# Mutating an antibody Fv against the acetyltransferase EpsM

A tyrosine in a loop of EpsM, an acetyltransferase from Bacteroidota, lay where the heavy chain (HC) and light chain (LC) of an antibody Fv both reached it. All structures and mutational effects described here came from computation, and none was measured in an experiment.

Target sequence: MILYGASGHCKSVIDIAESISEEITRIYDDNPKVEAVCHIPVQKFLTEPSNAYEPWIVSIGNNRNRRKIAEKLTQNFGLLIHRTASVSSWSTVGDGTVIMANVVINTCTSIGKHCIINSGAVIEHDCQIEDFAHISPNASLAGGVTVGEGTHIGIGACVLPEIKIGKWVTIGAGAVIIKDVADGAVVVGNPGRIIG

Starting Fv: VH: QVQLVQSGAEVKKPGSSVKVSCKASGYTFTSHDIHWVRQAPGQGLEWMGIIEIGDDWIYYNQRFKGRVTITADESTSTAYMELSSLRSEDTAVYYCARMANGKGSFDYWGQGTLVTVSS VL: DIVMTQTPLSLSVTPGQPASISCRSSQSLRLSDGDYALHWYLQKPGQSPQLLIYKASNRASGVPDRFSGSGSGTDFTLKISRVEAEDVGVYYCMQVLKYPLTFGQGTKLEIK

Folding the sequences together gives this model.
């Protein structure tokens, strides 16, 4: 598997791959600051290699930058699910998504492409997580929650049942979301309130 | 027309090395990957490794790691495979193959090089 | 490693009759665009392998239309609608999804 992005998030993606015995053969970066990450060589990205269909993961934490890179690549994208994650067989997970250790994804939930479902997150039944979303560590989404494209749910945030969160929203750490959130909002606190 | 022409058959003793050449013509050498595949007598095909000539990236099948070296010379449009510490089990026909861009298939193969390892 | 399993390993066919070769992978070969990372080769007696089918179902240039490929996920089939004398040889499937690239064991096709 090939990774694009040699940042700190890359280390977490490598850890998922190791948990399922998936080999990472090389890492690309636009501006490499290191020669290797976890003993895997880092190369400067100039042009797409003529590689067969070896799958790629965009290992970039920032949702907008991850989308930018994903959209410029014409490669086959993989899927990484940590060995300790519990993902229902009735759920779906889009290509390019990474699911960290101890994540729970319940029945009939749909996870989009190139998402980050971070360590210990709990996503209940019938949720819909759109492309490029990041569900931070220990965040909890109750049943029937919708999370729009590119939205970031902060560490330890909680979302009540049936809440619709729009696109490119930022939910602050520990926030408690009790009502729908419009596109582009920044929400913090318990109960959650818009601050931007 | 695309052509891959390999070096001639070789007879080797156990513990020695062999270097097989693969000369490419009829296309831009740096625009396609070269793979190496071997076939023991009466057996199937076994993939050995790849060189991406354009970005000089190389990957080996772990079964051969430490014994196989794949290189290329752009000035002569020639790829090489060297196998060291030869054993009788390494008696095989060794092929080079070009990978088709966007398809990931081997669209052209060399004629094969028989390497016989015997005491 | 992705294991590729072919059946049958040997096939004897009367000229003009159909032939079918199965290839099964140990994991899905599905690509993100909906295609499959699976190719078929024919090695005629005394020759190098030659490409027949790429991405499970596409005939390579110059391959007669009596050859067709189908399948999805882990199960793939090569069919010859009417076997001819020139079709004798060993047929291999190959996956290109993950390194190391791996081949099936081969299916030897002979004429009765």
């Amino acid at each position: 598997m090939i990774l694009y992005g040699a940042s700190g998030h890359c280390k977490s993606v490598i850890d998922i791959a190791e948990s399922i015995s998936e080999e990472i053969t090389r890492i690309y970066d636009d501006n490499p600051k290191v020669e290797a990450v976890c003993h895997i060589p880092v190369q400067k990205f100039l042009t797409e290699p003529s590689n067969a269909y070896e799958p790629w993961i965009v290992s970039i934490g920032n949702n907008r930058n991850r989308r930018k890179i994903a959209e410029k690549l014409t490669q086959n994208f993989g899927l990484l699910i940590h060995r300790t994650a519990s993902v229902s067989s009735w759920s779906t997970v889009g290509d390019g998504t990474v699911i960290m250790a101890n994540v729970v994804i319940n029945t009939c939930t749909s996870i989009g492409k190139h998402c980050i479902i971070n360590s210990g997150a709990v996503i209940e039944h019938d949720c819909q997580i759109e492309d490029f979303a990041h569900i931070s560590p220990n965040a909890s989404l109750a049943g029937g929650v919708t999370v729009g494209e590119g939205t970031h749910i902060g560490i330890g945030a909680c979302v009540l049942p049936e809440i619709k969160i729009g696109k490119w929203v930022t939910i602050g750490a520990g926030a408690v979301i009790i009502k729908d959130v419009a596109d582009g909002a920044v929400v913090v606190g318990n109960p959650g309130r818009i601050i931007g | 027309q695309v052509q891959l022409v390999q070096s001639g058959a070789e007879v080797k003793k156990p513990g020695s090395s062999v270097k097989v050449s693969c000369k490419a013509s009829g296309y831009t050498f740096t625009s396609h990957d070269i793979h190496w595949v071997r076939q023991a007598p009466g057996q199937g095909l076994e993939w050995m490794g790849i060189i991406e000539i354009g970005d000089d990236w190389i990957y080996y099948n772990q079964r051969f790691k430490g014994r196989v070296t794949i290189t290329a010379d752009e000035s002569t449009s020639t790829a090489y495979m060297e196998l060291s510490s030869l054993r009788s089990e390494d008696t095989a026909v060794y092929y080079c193959a070009r990978m088709a861009n966007g398809k990931g298939s081997f669209d052209y193969w060399g004629q094969g090089t028989l390497v016989t390892v015997s005491s | 490693d992705i294991v590729m399993t072919q059946t049958p390993l040997s096939l004897s066919v009367t000229p003009g009759q159909p032939a079918s070769i199965s290839c099964r992978s140990s994991q899905s070969l599905r690509l993100s665009d909906g295609d499959y990372a699976l190719h078929w080769y024919l090695q005629k007696p005394g020759q190098s392998p030659q490409l027949l089918i790429y991405k499970a179902s596409n005939r390579a240039s110059g391959v007669p239309d009596r050859f067709s490929g189908s399948g999805s996920g882990t199960d793939f089939t090569l069919k010859i609608s009417r076997v001819e004398a020139e079709d004798v040889g060993v047929y291999y499937c190959m996956q290109v999804l993950k390194y190391p690239l791996t081949f099936g064991q081969g299916t030897k096709l002979e004429i009765k």

Residues are numbered sequentially along each chain, and those of the antibody are marked HC or LC.

The tyrosine, target Tyr53, initially rested against LC Leu31, Ala37, Lys55 and Val96 and hydrogen-bonded to the CDR-H3 backbone. Target Arg26, on a strand, formed salt bridges with HC Glu52 and Asp55, while target Glu22 and Asp95 paired with LC Lys98 and Arg30, respectively. Each variant was built on, and compared with, the best design so far, called the working design.

## Introducing HC His54, Phe57, Val100 and Ser101

The first variant had four HC mutations: histidine in place of Gly54 and phenylalanine in place of Trp57 in CDR-H2, with valine in place of Ala100 and serine in place of Asn101 in CDR-H3. The tryptophan had lain against target Arg26, the asparagine had grazed target Ser50, and the others had lacked steady contacts.

The predicted effect was positive, and this became the working design. HC Phe57 still met target Arg26, suggesting that a smaller ring sufficed. HC His54 brushed target Thr47, while the valine and serine behaved like their predecessors. Elsewhere, HC Met99 reached target Asn51 and LC Ser32 gained a hydrogen bond to target Asn76. No single mutation could be credited.

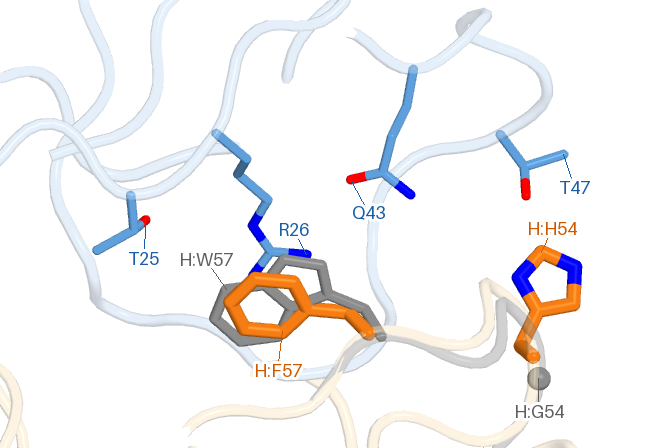
Phenylalanine in place of HC Trp57 and histidine in place of HC Gly54, with old side chains gray, new ones orange, and target Thr25, Arg26, Gln43 and Thr47 blue. Throughout, dashed lines are the polar contacts of just the one model drawn; the text follows the consensus of the predictions, so the two can differ.

## Introducing HC Gly101 and LC Tyr31

Glycine in place of HC Ser101 was paired with tyrosine in place of LC Leu31. The serine had skimmed target Ser50, and the CDR-L1 leucine had fitted against target Tyr53 and Asn76.

The predicted effect was strongly negative, and no reliable binding arrangement emerged. The tyrosine may have crowded its neighbors, or the glycine may have loosened CDR-H3.

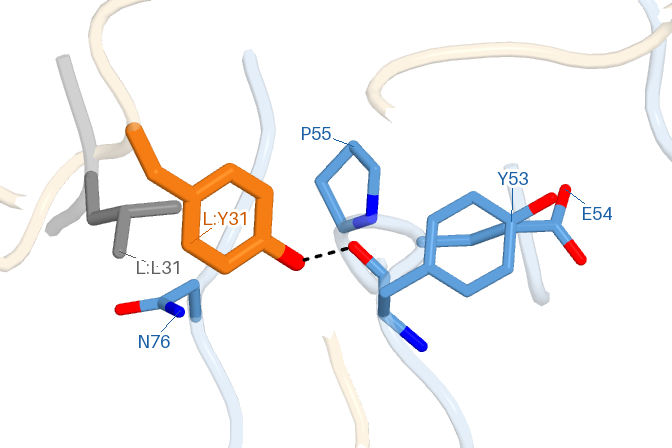
Tyrosine in place of LC Leu31, with target Tyr53, Glu54, Pro55 and Asn76.

## Introducing HC Asn33 and LC Ile97

This variant carried asparagine in place of HC Asp33 and isoleucine in place of LC Leu97. The CDR-H1 aspartate had hydrogen-bonded to target Ser50 and Asn51, and the CDR-L3 leucine had lightly touched target Tyr53, Glu54, Pro55 and Asn76.

With a neutral predicted effect, the pair was not kept. The asparagine bonded to the backbone of target Ser50, and the isoleucine retained the same faint contacts. HC Asp55 exchanged its bonds to target Arg26 and Tyr28 for contact with target Pro49. A charge at HC position 33 appeared dispensable.

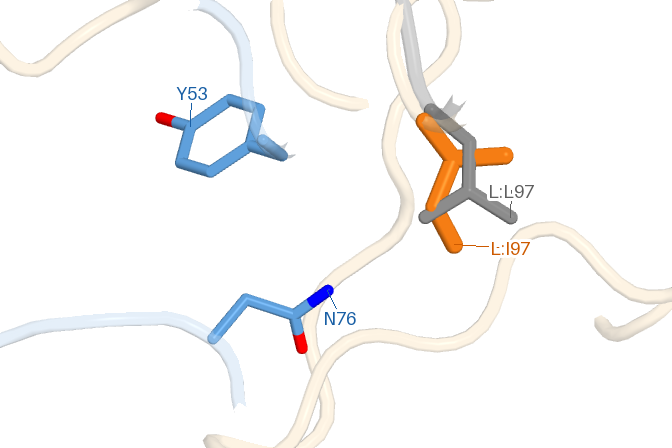
Isoleucine in place of LC Leu97, with target Tyr53 and Asn76.

## Introducing HC His31, Tyr57, Met102 and Glu103

The HC received histidine in place of Ser31, tyrosine in place of Phe57, methionine in place of Gly102 and glutamate in place of Lys103. The serine had grazed target Ser50, and the phenylalanine had covered target Arg26. The glycine and lysine backbones had hydrogen-bonded to target Tyr53, the glycine also to target Ser50.

Together they had a large negative predicted effect, leaving the Fv's placement uncertain. Glycine permits close backbone approaches that methionine might have blocked, although any of the four mutations could have contributed.

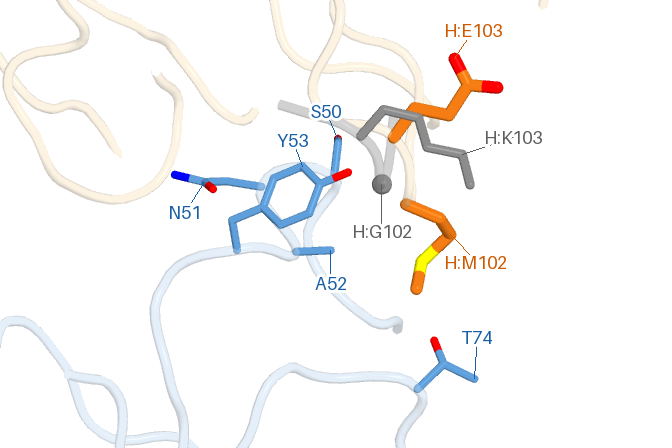
Methionine in place of HC Gly102 and glutamate in place of HC Lys103, with target Ser50 through Tyr53.

## Introducing HC Ile59

Isoleucine in place of HC Tyr59 altered a CDR-H2 residue that had hydrogen-bonded to target Glu23 and leaned on target Glu23 and Thr25.

This mutation alone had a strongly negative predicted effect, and the complex could not be modelled with confidence. Isoleucine lacks both the flat ring and the hydroxyl, so it probably could neither cover that surface nor satisfy the carboxylate.

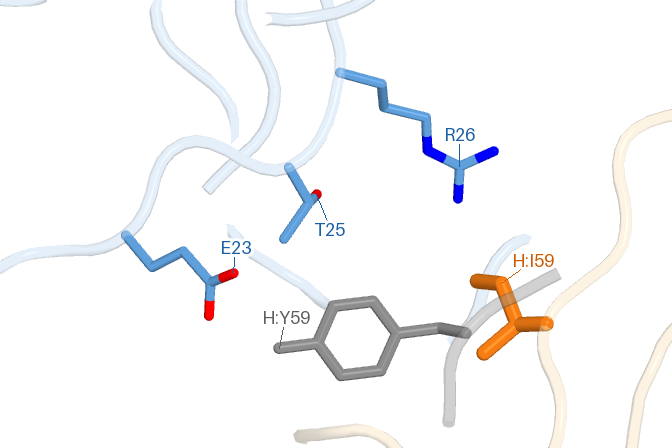
Isoleucine in place of HC Tyr59, with target Glu23, Thr25 and Arg26.

## Introducing LC Met31 and Gly56

Methionine in place of LC Leu31 came with glycine in place of LC Ala56. The leucine had contacted target Tyr53 and Asn76, whereas the CDR-L2 alanine had no steady partner.

The predicted effect was positive, and both entered the working design. The methionine lay against target Asn76, and the glycine made no lasting contact. LC Ser32 gained packing against target Phe77, as did LC Leu97 against target Pro55. A flexible, unbranched methionine may have let these loops settle closer, but its contribution was not separated from the glycine's.

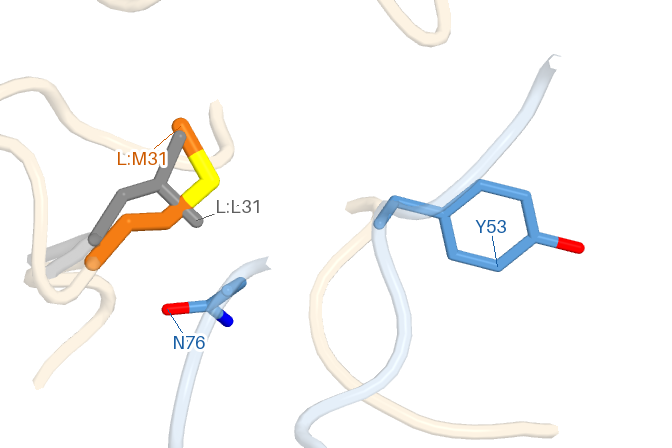
Methionine in place of LC Leu31, with target Tyr53 and Asn76.

## Introducing HC Lys57 and Ala102, LC Phe97 and Ile101

This variant combined lysine in place of HC Phe57, alanine in place of HC Gly102, phenylalanine in place of LC Leu97 and isoleucine in place of LC Leu101. The old residues had contacted target Arg26, Ser50, Pro55 and Tyr53, respectively.

A large negative predicted effect followed, with no dependable model of the interface. Repulsion between the lysine and target Arg26 was one plausible cause among several.

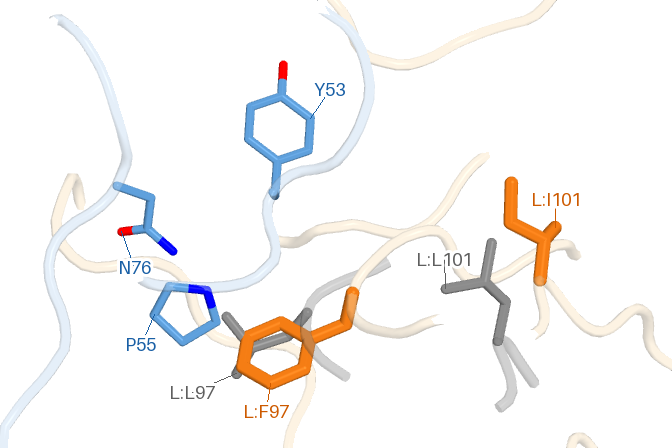
Phenylalanine in place of LC Leu97 and isoleucine in place of LC Leu101, with target Tyr53, Pro55 and Asn76.

## Introducing HC Ser33

Serine in place of HC Asp33 shortened a side chain that had touched and hydrogen-bonded to target Asn51.

The predicted effect was negligible, so the aspartate stayed. The serine's backbone bonded to target Ser50, while HC Gly102 lost its bond to that residue. New packing elsewhere against target Asn51, Ala52 and Tyr53 may have balanced the losses.

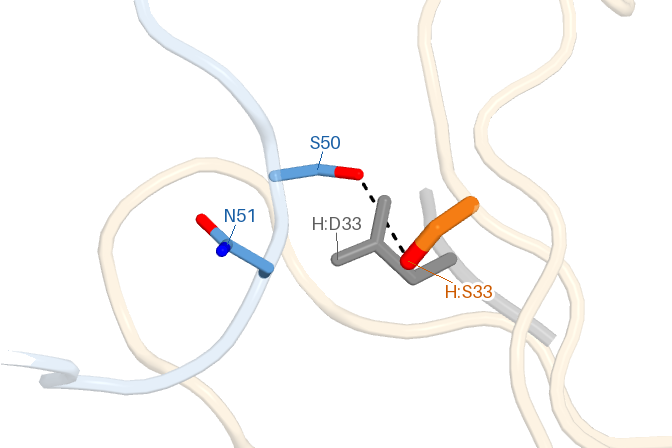
Serine in place of HC Asp33, with target Ser50 and Asn51.

## Introducing HC Leu57

Leucine in place of HC Phe57 exchanged the ring beside target Arg26 for an aliphatic group.

The predicted effect was sharply negative, and the Fv found no trustworthy position. Hydrophobicity alone was apparently insufficient. An aromatic face can lie along arginine and attract its positive charge, which would explain why tryptophan and phenylalanine both served here.

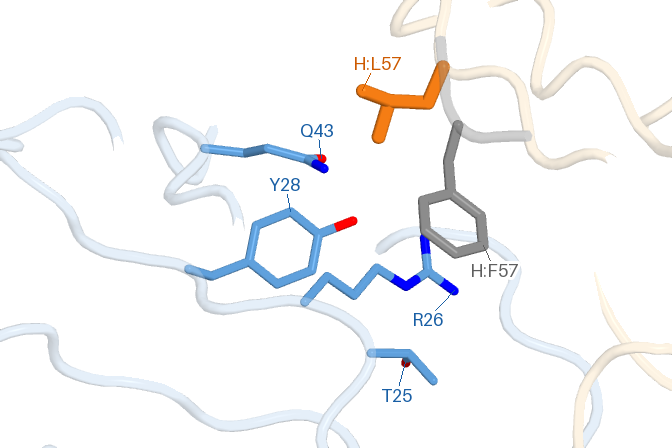
Leucine in place of HC Phe57, with target Thr25, Arg26, Tyr28 and Gln43.

## Introducing HC Met35 and LC Leu32

Methionine in place of HC His35, in CDR-H1, accompanied leucine in place of LC Ser32, in CDR-L1. The histidine had only brushed target Tyr53. The serine had hydrogen-bonded to target Asn76 and the target Phe77 backbone, nestling against target Phe77 and Asp95.

For this pair the predicted effect was strongly negative, and no convincing complex formed. Leucine added bulk and removed a hydroxyl in a snug polar site, a likely cause, though the methionine could not be excluded.

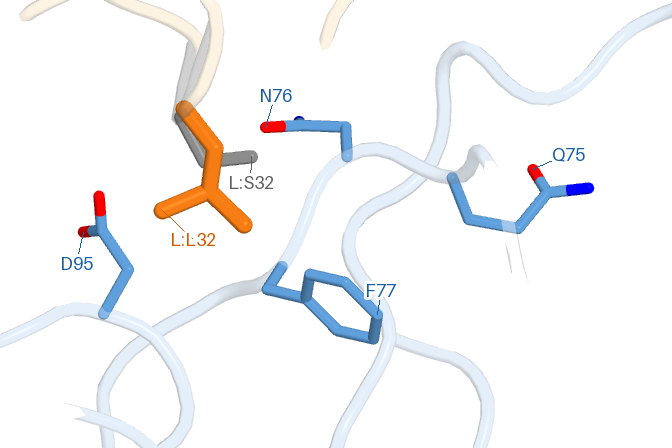
Leucine in place of LC Ser32, overlaid on the working design's pose, with target Gln75, Asn76, Phe77 and Asp95.

## Introducing HC Ile101 and LC Ala32

Two serines changed, with isoleucine in place of HC Ser101 and alanine in place of LC Ser32. The former had bonded through its backbone to target Asn51, and the latter had engaged target Asn76, Phe77 and Asp95.

The predicted effect was large and negative, with the binding geometry unresolved. Alanine is small, so loss of the hydroxyl offered an explanation common to both LC Ser32 replacements. The branched isoleucine might also have distorted CDR-H3.

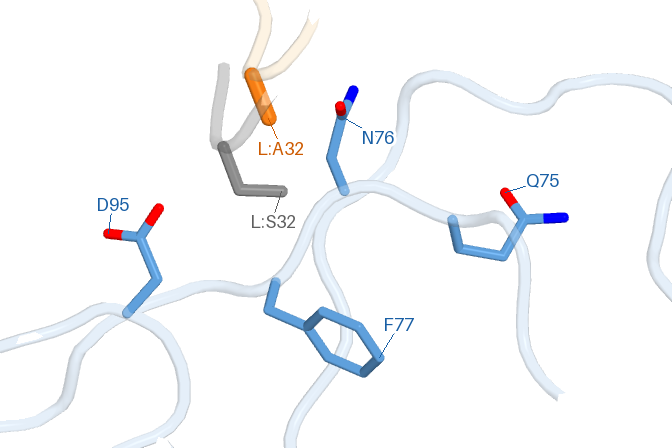
Alanine in place of LC Ser32, with target Gln75, Asn76, Phe77 and Asp95.

## Introducing HC Trp31 and Leu50, LC Met97 and Ile101

The mutations were tryptophan in place of HC Ser31, leucine in place of HC Ile50, methionine in place of LC Leu97 and isoleucine in place of LC Leu101. In order, the HC residues had grazed target Ser50 and Tyr53, and the LC leucines had pressed against target Pro55 and Tyr53.

The predicted effect proved strongly negative. Both new LC residues made only glancing contacts, HC Leu50 made no steady one, and the tryptophan merely skimmed target Ser50. HC Ser101 gained packing there, but looser CDR-L3 contacts may have outweighed it.

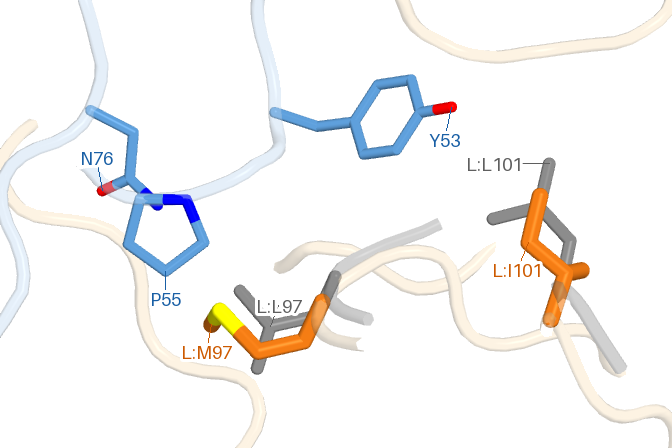
Methionine in place of LC Leu97 and isoleucine in place of LC Leu101, with target Tyr53, Pro55 and Asn76.

## Introducing LC Asn30

Asparagine in place of LC Arg30 changed the CDR-L1 residue that had formed a salt bridge with target Asp95.

Here the predicted effect was negative, and the arginine was retained. The short, neutral asparagine made no steady contact, so the missing charge pair was the likeliest cause. Backbone bonds also shifted: HC Gly104 gained one to target Tyr53, and HC Asp55 lost one to target Gln43.

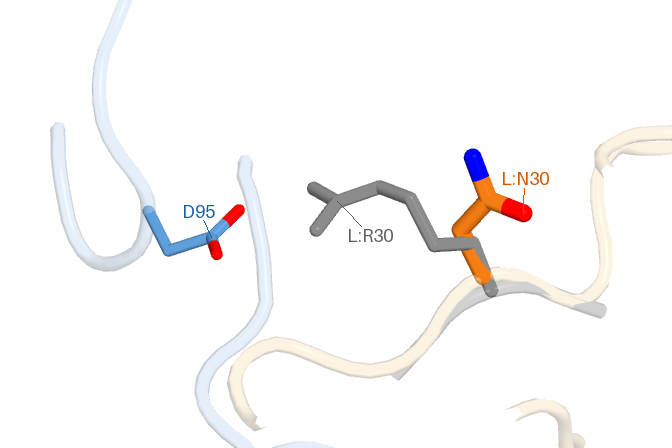
Asparagine in place of LC Arg30, with target Asp95.

## Introducing LC His101

Histidine in place of LC Leu101 put a polar ring where CDR-L3 had packed against target Tyr53.

The predicted effect was strongly positive, and the mutation joined the working design. The histidine itself had no steady target contact. HC Val100 gained a backbone hydrogen bond to target Tyr53, and HC His54 settled against target Thr47. However, HC Gly102 lost its bond to target Ser50, and HC Glu52 approached the like-charged target Glu54. An indirect adjustment of the HC loops was plausible, but the contacts did not explain the size of the gain.

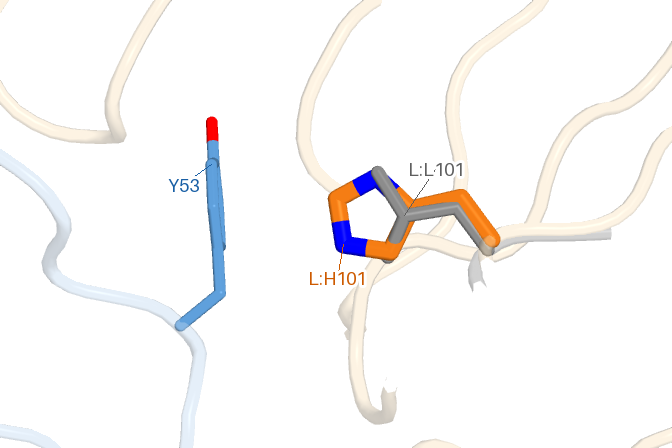
Histidine in place of LC Leu101, with target Tyr53.

## The design with HC His54, Phe57, Val100 and Ser101 and LC Met31, Gly56 and His101

That variant was the best overall. Relative to the starting Fv, its seven mutations had a large positive predicted effect, and its interface was modelled with confidence.

Final Fv: VH: QVQLVQSGAEVKKPGSSVKVSCKASGYTFTSHDIHWVRQAPGQGLEWMGIIEIHDDFIYYNQRFKGRVTITADESTSTAYMELSSLRSEDTAVYYCARMVSGKGSFDYWGQGTLVTVSS VL: DIVMTQTPLSLSVTPGQPASISCRSSQSLRMSDGDYALHWYLQKPGQSPQLLIYKGSNRASGVPDRFSGSGSGTDFTLKISRVEAEDVGVYYCMQVLKYPHTFGQGTKLEIK

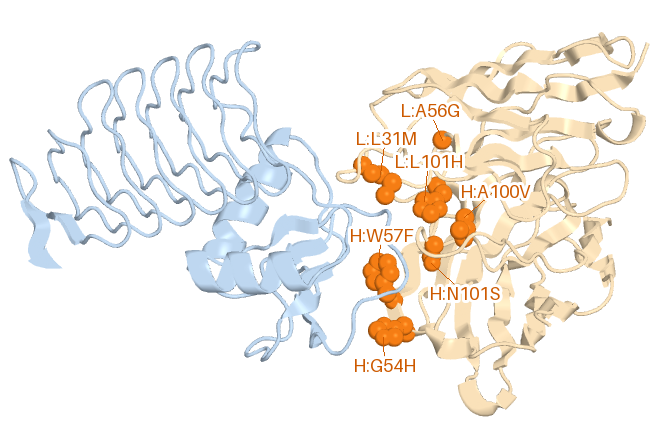
The whole final complex, with the target pale blue, the Fv pale orange and side chains that differ from the start as orange spheres.

Against this target, the predictions favored an aromatic ring at HC position 57 beside target Arg26, tyrosine at HC position 59 for target Glu23 and Thr25, arginine at LC position 30 opposite target Asp95, and histidine at LC position 101. Single mutations supported each preference.

With less certainty, combined mutations pointed to serine at LC position 32 for target Asn76 and Phe77, methionine at LC position 31, and small residues at HC positions 101 and 102. Target Tyr53 ended up held by CDR-H3 backbone hydrogen bonds and by LC Met31, His39, Lys55 and Val96. HC position 33 accepted other small polar residues.

The predictions argued against aliphatic replacements for the two CDR-H2 rings facing target Glu23 and Arg26, against removing the charge of LC Arg30 and, more tentatively, against losing the LC Ser32 hydroxyl or adding bulk at HC positions 101 and 102.